# Nanobody substitutions against the toxin RelE

The target is the addiction module toxin RelE from Nitrospirillum.

Target sequence, possibly one domain of the protein: MRVILTPQAQAEYIEAIEWYRQQAPGLDKRLRAAFADTRKRIAAGPLRFPSTIGGTRRARLRDFPYLVIYRLAGDTIQVVAFFHTSRRPRQWQRRM

Starting nanobody, numbered sequentially along the chain: EVQLVESGGGLVQAGGSLRLSCVASGITLGKNIMAWYRQPPGNERDWVATILRSSTMYADSVKGRFTVSRDNAKNTLYLQMNSLEPEDTATYYCWDFNHFIWGQGTLVTVSS

Predicted structure:
């Protein structure tokens, strides 16, 4: 199954990448690797992760305090949020 | 209330060693991404070291001399500093990437 990001999810991911890059050299590369691993795990078993509201599911990144919020749309896995666990869930839920 | 409290700073001669501690309360450090930063007098805060769940990362200036570690039983992050140089003089801070909190800092002074 193919994994795509909505524009909002991509913006959140890019913002996180840039923020970690400014905090410590190489931390952005570690975040990229963690998200790539999470996308592989979702693609391998999209129904294995806990359900959330609006027909979505959530997967937690390894090492990093982010949730990948996604839904199935036909043959495609659509990531609708890349969301820091300390932020209020309503910020992404409004996109549903 | 979540707090990070650093300790172990002090005055040390060049070539010496210190071990800094960062004790957390109100949270469990567990698998959090934690880091040490330092602020030399009159300068910006610089990154020193990061500890992730299963790995560590170091600034080039401290590689081989500093070791970051944690003790989950004591809910404490450590920075072992060896072969200290006058350029290591700074206030050292711990940082929790999961909760976005700083400690108060502990001053390290390395004299020549």
């Amino acid at each position: 199954m193919r994994v795509i990001l909505t524009p909002q999810a991509q913006a959140e991911y890019i913002e996180a990448i840039e923020w970690y890059r400014q905090q410590a050299p190489g931390l952005d590369k570690r975040l990229r690797a963690a998200f790539a691993d999470t996308r592989k795990r979702i693609a391998a078993g999209p129904l294995r992760f806990p359900s959330t509201i609006g027909g979505t599911r959530r997967a937690r990144l390894r090492d990093f305090p982010y949730l990948v919020i996604y839904r199935l749309a036909g043959d495609t896995i659509q990531v609708v949020a890349f969301f820091h666990t300390s932020r209020r869930p309503r910020q992404w839920q409004r996109r549903m | 209330e979540v707090q990070l409290v650093e300790s172990g700073g002090g005055l040390v001669q060049a070539g010496g060693s210190l071990r800094l501690s960062c004790v957390a309360s109100g949270i469990t450090l567990g698998k959090n991404i934690m880091a040490w930063y330092r602020q030399p007098p009159g300068n910006e805060r610089d990154w020193v070291a990061t500890i992730l769940r299963s790995s560590t990362m170091y600034a080039d200036s401290v590689k081989g001399r500093f070791t970051v570690s944690r003790d989950n039983a004591k809910n404490t992050l450590y920075l072992q500093m060896n072969s200290l140089e006058p350029e290591d003089t700074a206030t050292y801070y711990c940082w929790d990437f999961n909760h976005f909190i700083w400690g108060q800092g502990t001053l390290v002074t390395v004299s020549s």

All structures and binding effects here are computed predictions, with no experimental measurements behind them.

## p.Ser55Ile + p.Phe97Val

The nanobody's Ser55, in CDR2, hydrogen-bonds to the target's Arg30, while its Phe97, in CDR3, rests against the target's helical residues Trp19, Tyr20, Gln23 and Leu27. What happens if both become branched hydrocarbons?

The pair is predicted to be harmful, and the mutant cannot be placed reliably on RelE. Isoleucine cannot form the hydrogen bond and valine covers less surface than a ring, so either could be responsible. The starting design remains the current lead.

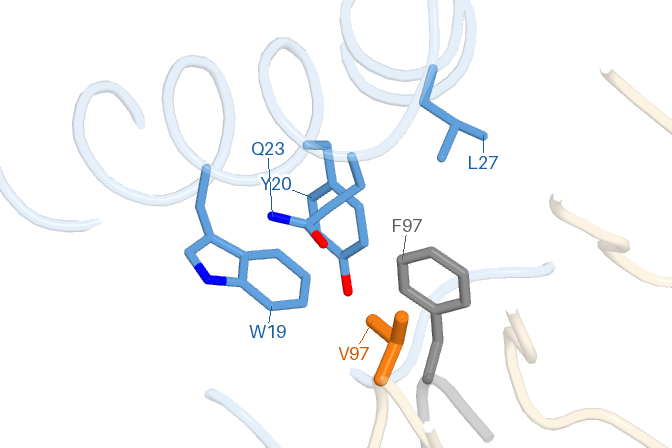
Close-up of p.Phe97Val with target Trp19, Tyr20, Gln23 and Leu27, showing the old side chain in gray, the new one in orange and target residues in blue. These views use one predicted model apiece and draw its polar contacts as dashes; only those that persist from model to model count as bonds in the text.

## p.Ser55Val + p.Phe97Gln

Can valine replace the serine that bonds to RelE's Arg30, while glutamine replaces the ring beside its Trp19 and Leu27?

This combination is also predicted to be harmful, with no dependable binding geometry. It puts a nonpolar group at a polar contact and a polar group at a largely nonpolar one, and either mismatch may matter.

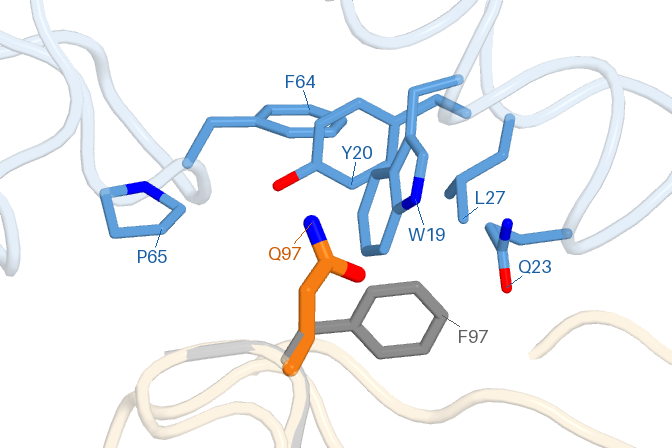
p.Phe97Gln, laid onto the earlier design's pose, with target Trp19, Tyr20, Gln23, Leu27, Phe64 and Pro65.

## p.Arg53Asn + p.Trp95Ile

Arg53 in CDR2 only grazes the target's Asp63, and Trp95 in CDR3 leans on the target's Trp19. How does the nanobody fare with smaller residues at both sites?

The mutant's position on the target becomes uncertain, and the change is predicted to be harmful. A positive charge and a large ring disappear together, so their effects cannot be separated.

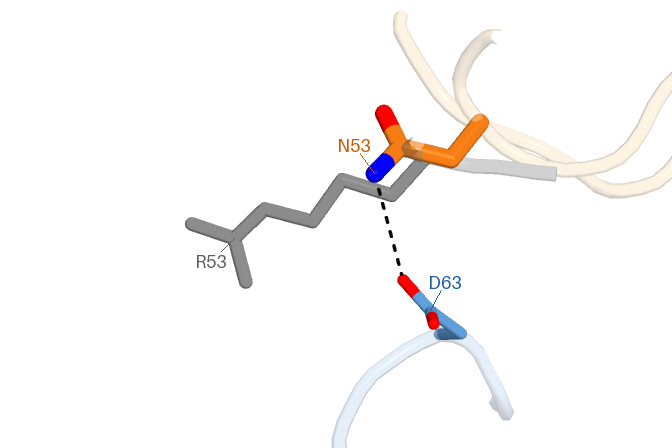
p.Arg53Asn beside target Asp63.

## p.Ile33Val

Ile33 in CDR1 lies against Asp63 and Phe64 in a RelE loop. Does removing a single methyl group matter?

Even this trim is predicted to be harmful, leaving no trustworthy arrangement of the complex. Valine keeps the branching but has less reach, which suggests that isoleucine's full length is needed.

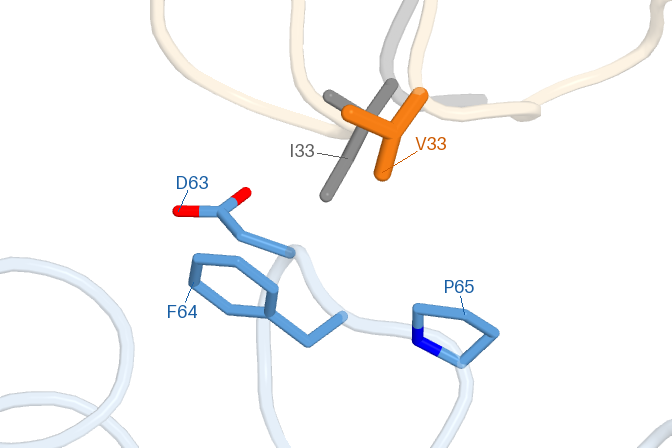
p.Ile33Val near target Asp63, Phe64 and Pro65.

## p.Ile33Ala

What about alanine at the same contact between Ile33 and the target's Asp63 and Phe64?

Alanine is predicted to be harmful too, and again the complex is poorly defined. Both shorter residues probably leave unfilled space beside the Phe64 ring.

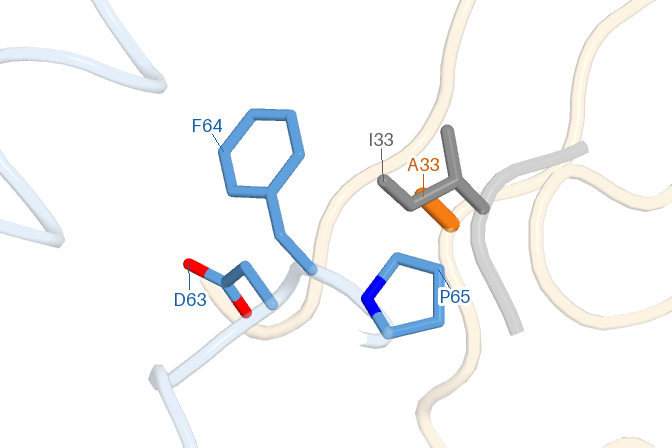
p.Ile33Ala near target Asp63, Phe64 and Pro65.

## p.Leu52Phe

Leu52 in CDR2 also touches the target's Asp63 and Phe64. Would an aromatic ring suit this spot?

The substitution is predicted to be harmful, and no convincing docking emerges. Aromatic rings often pair well, but a rigid, flat side chain may not fit the space leucine occupies.

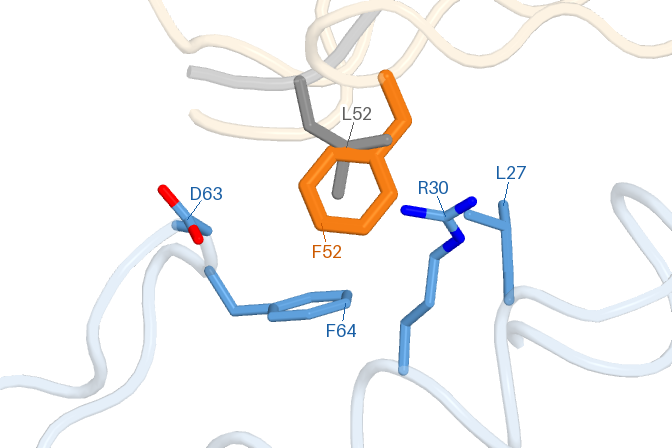
p.Leu52Phe among target Leu27, Arg30, Asp63 and Phe64.

## p.Leu52Trp

How does tryptophan's double ring do in place of Leu52, against that same Asp63 and Phe64 loop of RelE?

Like phenylalanine, it is predicted to be harmful and leaves the binding mode unresolved. Crowding is a plausible explanation for both.

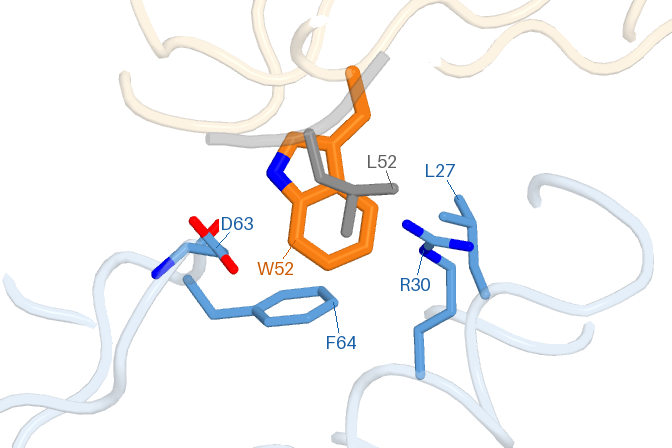
p.Leu52Trp among target Leu27, Arg30, Asp63 and Phe64.

## p.Phe97Ser + p.Asn98His

In CDR3, Phe97 covers the target's patch around Trp19, and Asn98 meets the target's Pro65. What follows when the first shrinks to serine and the second becomes histidine?

Together they are predicted to be harmful, with no reliable placement. Losing the ring's nonpolar surface is a likely cause, although histidine may contribute.

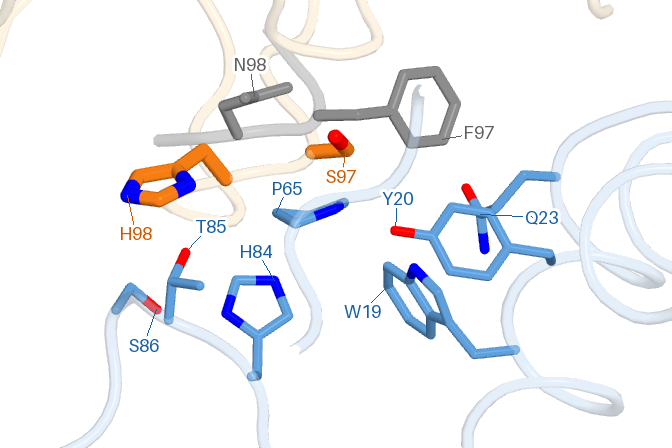
p.Phe97Ser + p.Asn98His with target Trp19, Tyr20, Gln23, Pro65, His84, Thr85 and Ser86.

## p.Thr50Ser

Thr50 in CDR2 brushes the target's Ala24 and Leu27. What does taking away its methyl group do?

The change is predicted to be harmless, with the mutant about level with the current lead. Ser50 keeps only a faint contact with Leu27, so the methyl apparently contributes little here. With no gain, threonine stays.

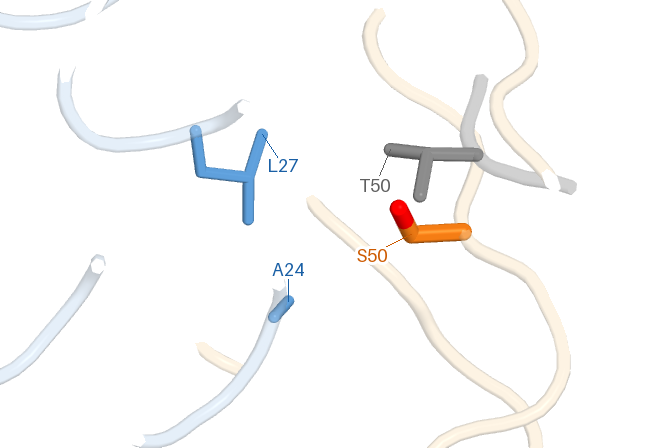
p.Thr50Ser beside target Ala24 and Leu27.

## p.Leu52Asp

Can a negative charge take over from Leu52 where it meets RelE's Asp63 and Phe64?

Aspartate is predicted to be harmful, and the mutant has no well-defined seat on the target. It probably repels Asp63 while offering little nonpolar surface to Phe64.

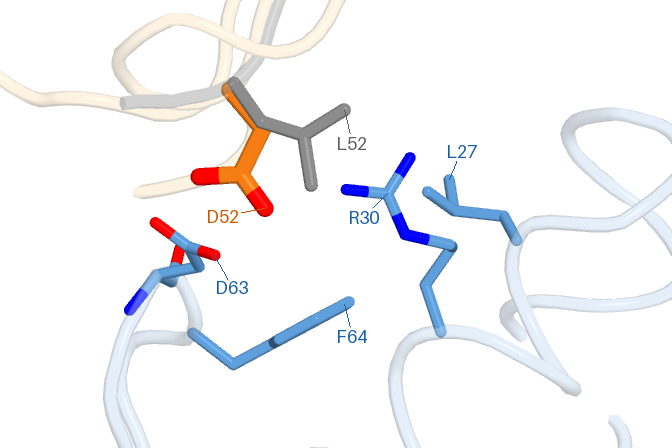
p.Leu52Asp, laid onto the earlier design's pose, with target Leu27, Arg30, Asp63 and Phe64.

## p.Arg53Lys + p.Phe97Tyr

Arg53 lightly touches the target's Asp63, and Phe97 sits on its Trp19, Tyr20, Gln23 and Leu27. What comes of keeping the charge at one site and the ring at the other?

Conservative as it looks, the pair is predicted to be harmful and yields no credible complex. Lysine changes the shape of the charged tip and tyrosine adds a hydroxyl, but this mutant cannot show which matters.

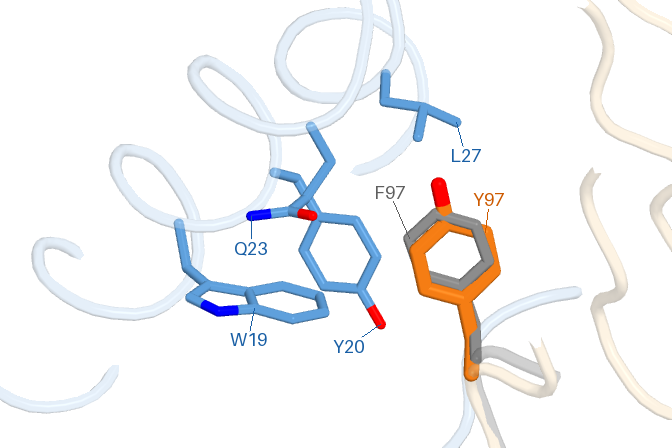
p.Phe97Tyr with target Trp19, Tyr20, Gln23 and Leu27.

## p.Leu52Ile

Suppose Leu52, against the target's Asp63 and Phe64, keeps its size and only moves its branch point. What then?

Isoleucine is predicted to be helpful, and this mutant becomes the current lead. Ile52 retains both loop contacts and also reaches the target's Leu27. An aliphatic chain of this size seems to bridge helix and loop without the bulk of a ring or the charge of aspartate.

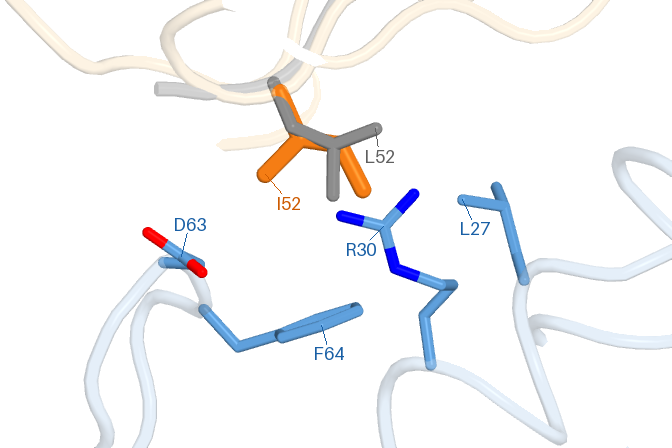
p.Leu52Ile among target Leu27, Arg30, Asp63 and Phe64.

## p.Arg53Lys

In the current lead, Arg53 presses against the target's Asp63 and forms a salt bridge with it. Can lysine do the same job?

On its own, lysine is predicted to be harmful, leaving the docking in doubt. Charge alone appears insufficient, perhaps because arginine's longer reach and flat guanidinium group engage the carboxylate better. Arg53 stays, and the result cautions against blaming tyrosine for the earlier pair.

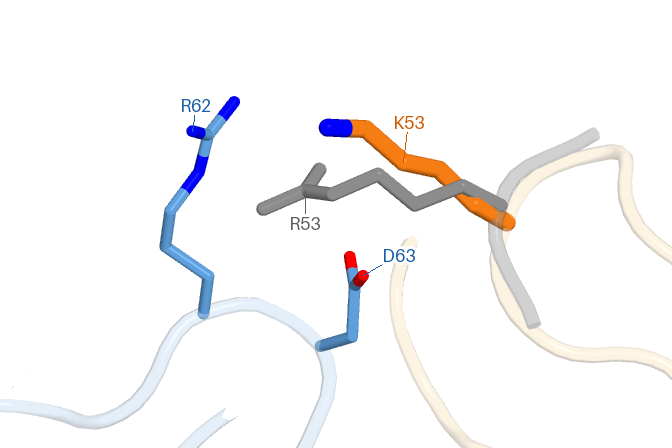
p.Arg53Lys near target Arg62 and Asp63.

## p.Phe100Leu

Phe100 in CDR3 now contacts the target's Trp19, His84 and Ser86. What is the effect of exchanging its ring for leucine?

The exchange is predicted to be helpful and is carried into the current lead. Leu100 keeps Trp19 and His84 but lets go of Ser86. Meanwhile, the nanobody's Phe97 gains a contact with the target's Ala24 and a backbone hydrogen bond to its His84. The smaller side chain may let CDR3 settle closer.

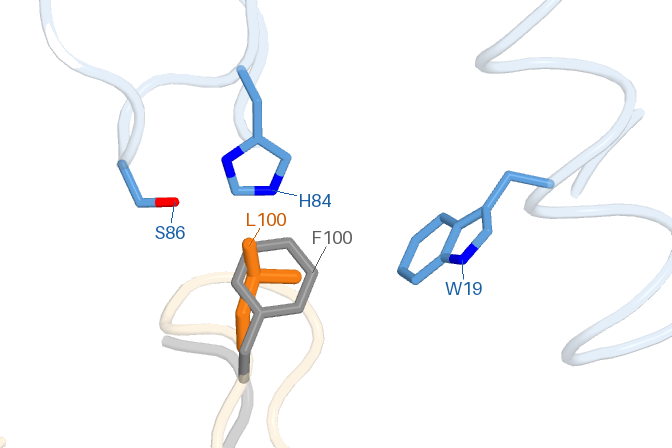
p.Phe100Leu with target Trp19, His84 and Ser86.

## p.Phe97His

Phe97 now spans the target's Trp19, Tyr20, Gln23, Ala24 and Leu27, with its backbone bonded to His84. How does an imidazole ring compare?

Histidine is predicted to be severely harmful, and the mutant loses any dependable placement. Because this substitution stands alone, it ties the loss to position 97. A smaller, more polar ring probably covers this largely hydrophobic patch poorly, so Phe97 stays.

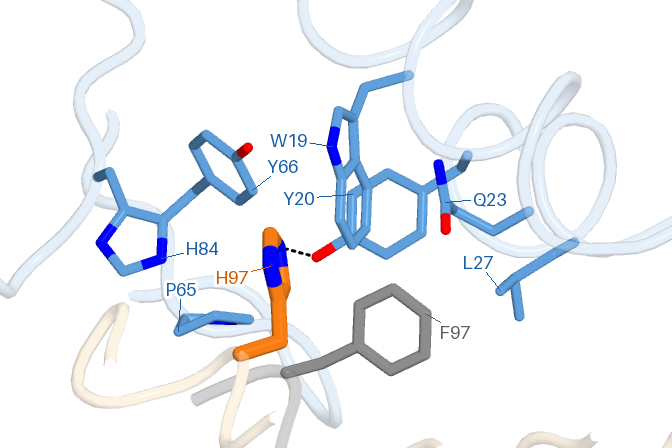
p.Phe97His with target Trp19, Tyr20, Gln23, Leu27, Pro65, Tyr66 and His84.

## p.Ser55Asp

Ser55 still hydrogen-bonds to the target's Arg30. What does a carboxylate do in its place?

This substitution is predicted to be helpful and joins Ile52 and Leu100 in the current lead. Asp55 forms a salt bridge with Arg30, and the added charge attraction likely explains the gain. Isoleucine and valine could offer no such pairing.

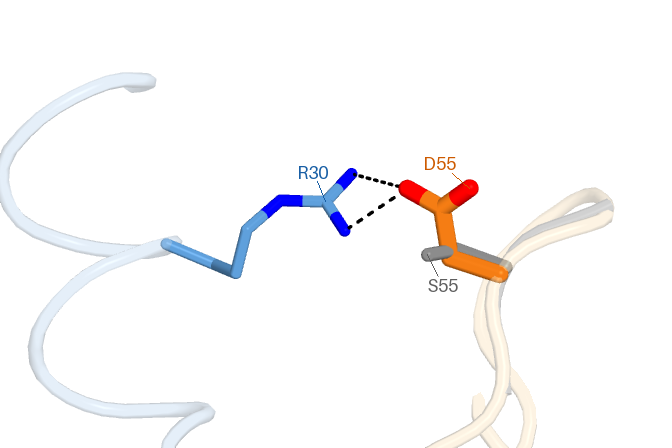
p.Ser55Asp beside target Arg30.

## p.Ile52Met + p.Phe97Trp

Ile52 now touches the target's Leu27, Arg30, Asp63 and Phe64, while Phe97 covers the Trp19 patch and bonds to His84 through its backbone. What happens with a flexible chain at the first site and a larger ring at the second?

The combination is predicted to be helpful, and it becomes the current lead. Met52 gives up Leu27 but keeps the other partners, and Trp97 preserves all of phenylalanine's. The nanobody's Leu100 picks up the target's Ser86, while its Trp95 loses touch with Trp19. The contacts alone do not explain the gain. Tryptophan may cover its patch more fully, or methionine may adapt better to its space, but neither can be credited separately.

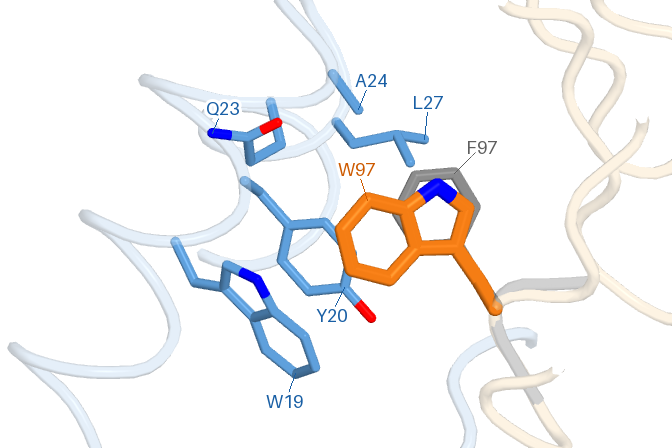
p.Phe97Trp with target Trp19, Tyr20, Gln23, Ala24 and Leu27.

## The resulting design

The best design overall is p.Leu52Met + p.Ser55Asp + p.Phe97Trp + p.Phe100Leu. It is predicted to be far better than the start, and its interface is modelled with confidence.

Final nanobody sequence: EVQLVESGGGLVQAGGSLRLSCVASGITLGKNIMAWYRQPPGNERDWVATIMRSDTMYADSVKGRFTVSRDNAKNTLYLQMNSLEPEDTATYYCWDWNHLIWGQGTLVTVSS

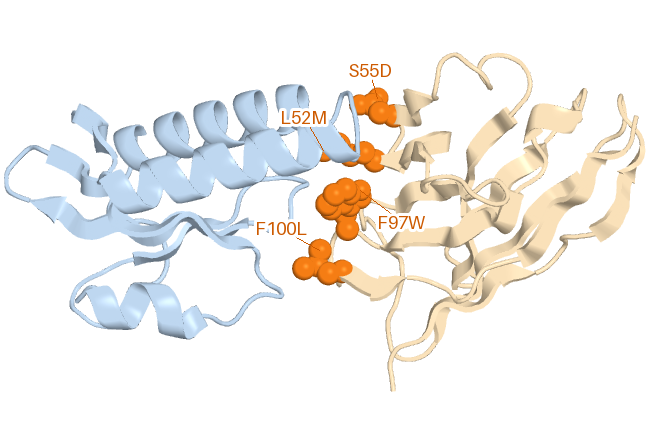
The whole final complex, with the target in pale blue, the nanobody in pale orange and side chains that differ from the start as orange spheres.

## What RelE wants from a binder

The predictions favor a large, mostly nonpolar ring at binder position 97, phenylalanine or tryptophan, over the target's Trp19, Tyr20, Gln23, Ala24 and Leu27. Histidine is disfavored there, as are the pairs containing valine, glutamine, serine or tyrosine. At binder position 100, leucine is preferred to phenylalanine against the target's Trp19 and His84.

Around the target's Phe64, they favor well-fitted, nonaromatic hydrophobic side chains. Binder position 33 needs isoleucine rather than something shorter, and position 52 suits isoleucine or, alongside Trp97, methionine. Rings and aspartate are best avoided at 52.

Opposite charges complete the pattern, with binder Asp55 facing target Arg30 and binder Arg53 facing target Asp63, where lysine is a poor stand-in. Binder position 50 appears to accept either threonine or serine.

Supporting contacts, never probed individually, come from the binder's Tyr37 bonding to the Gln23 backbone, Trp47 on Pro25, Met57 on Gly26 and Leu27, and Asn98 on Pro65 with a backbone hydrogen bond to Ser86. Overall, the predictions favor hydrophobic side chains sized closely to each site, with complementary charges beside them.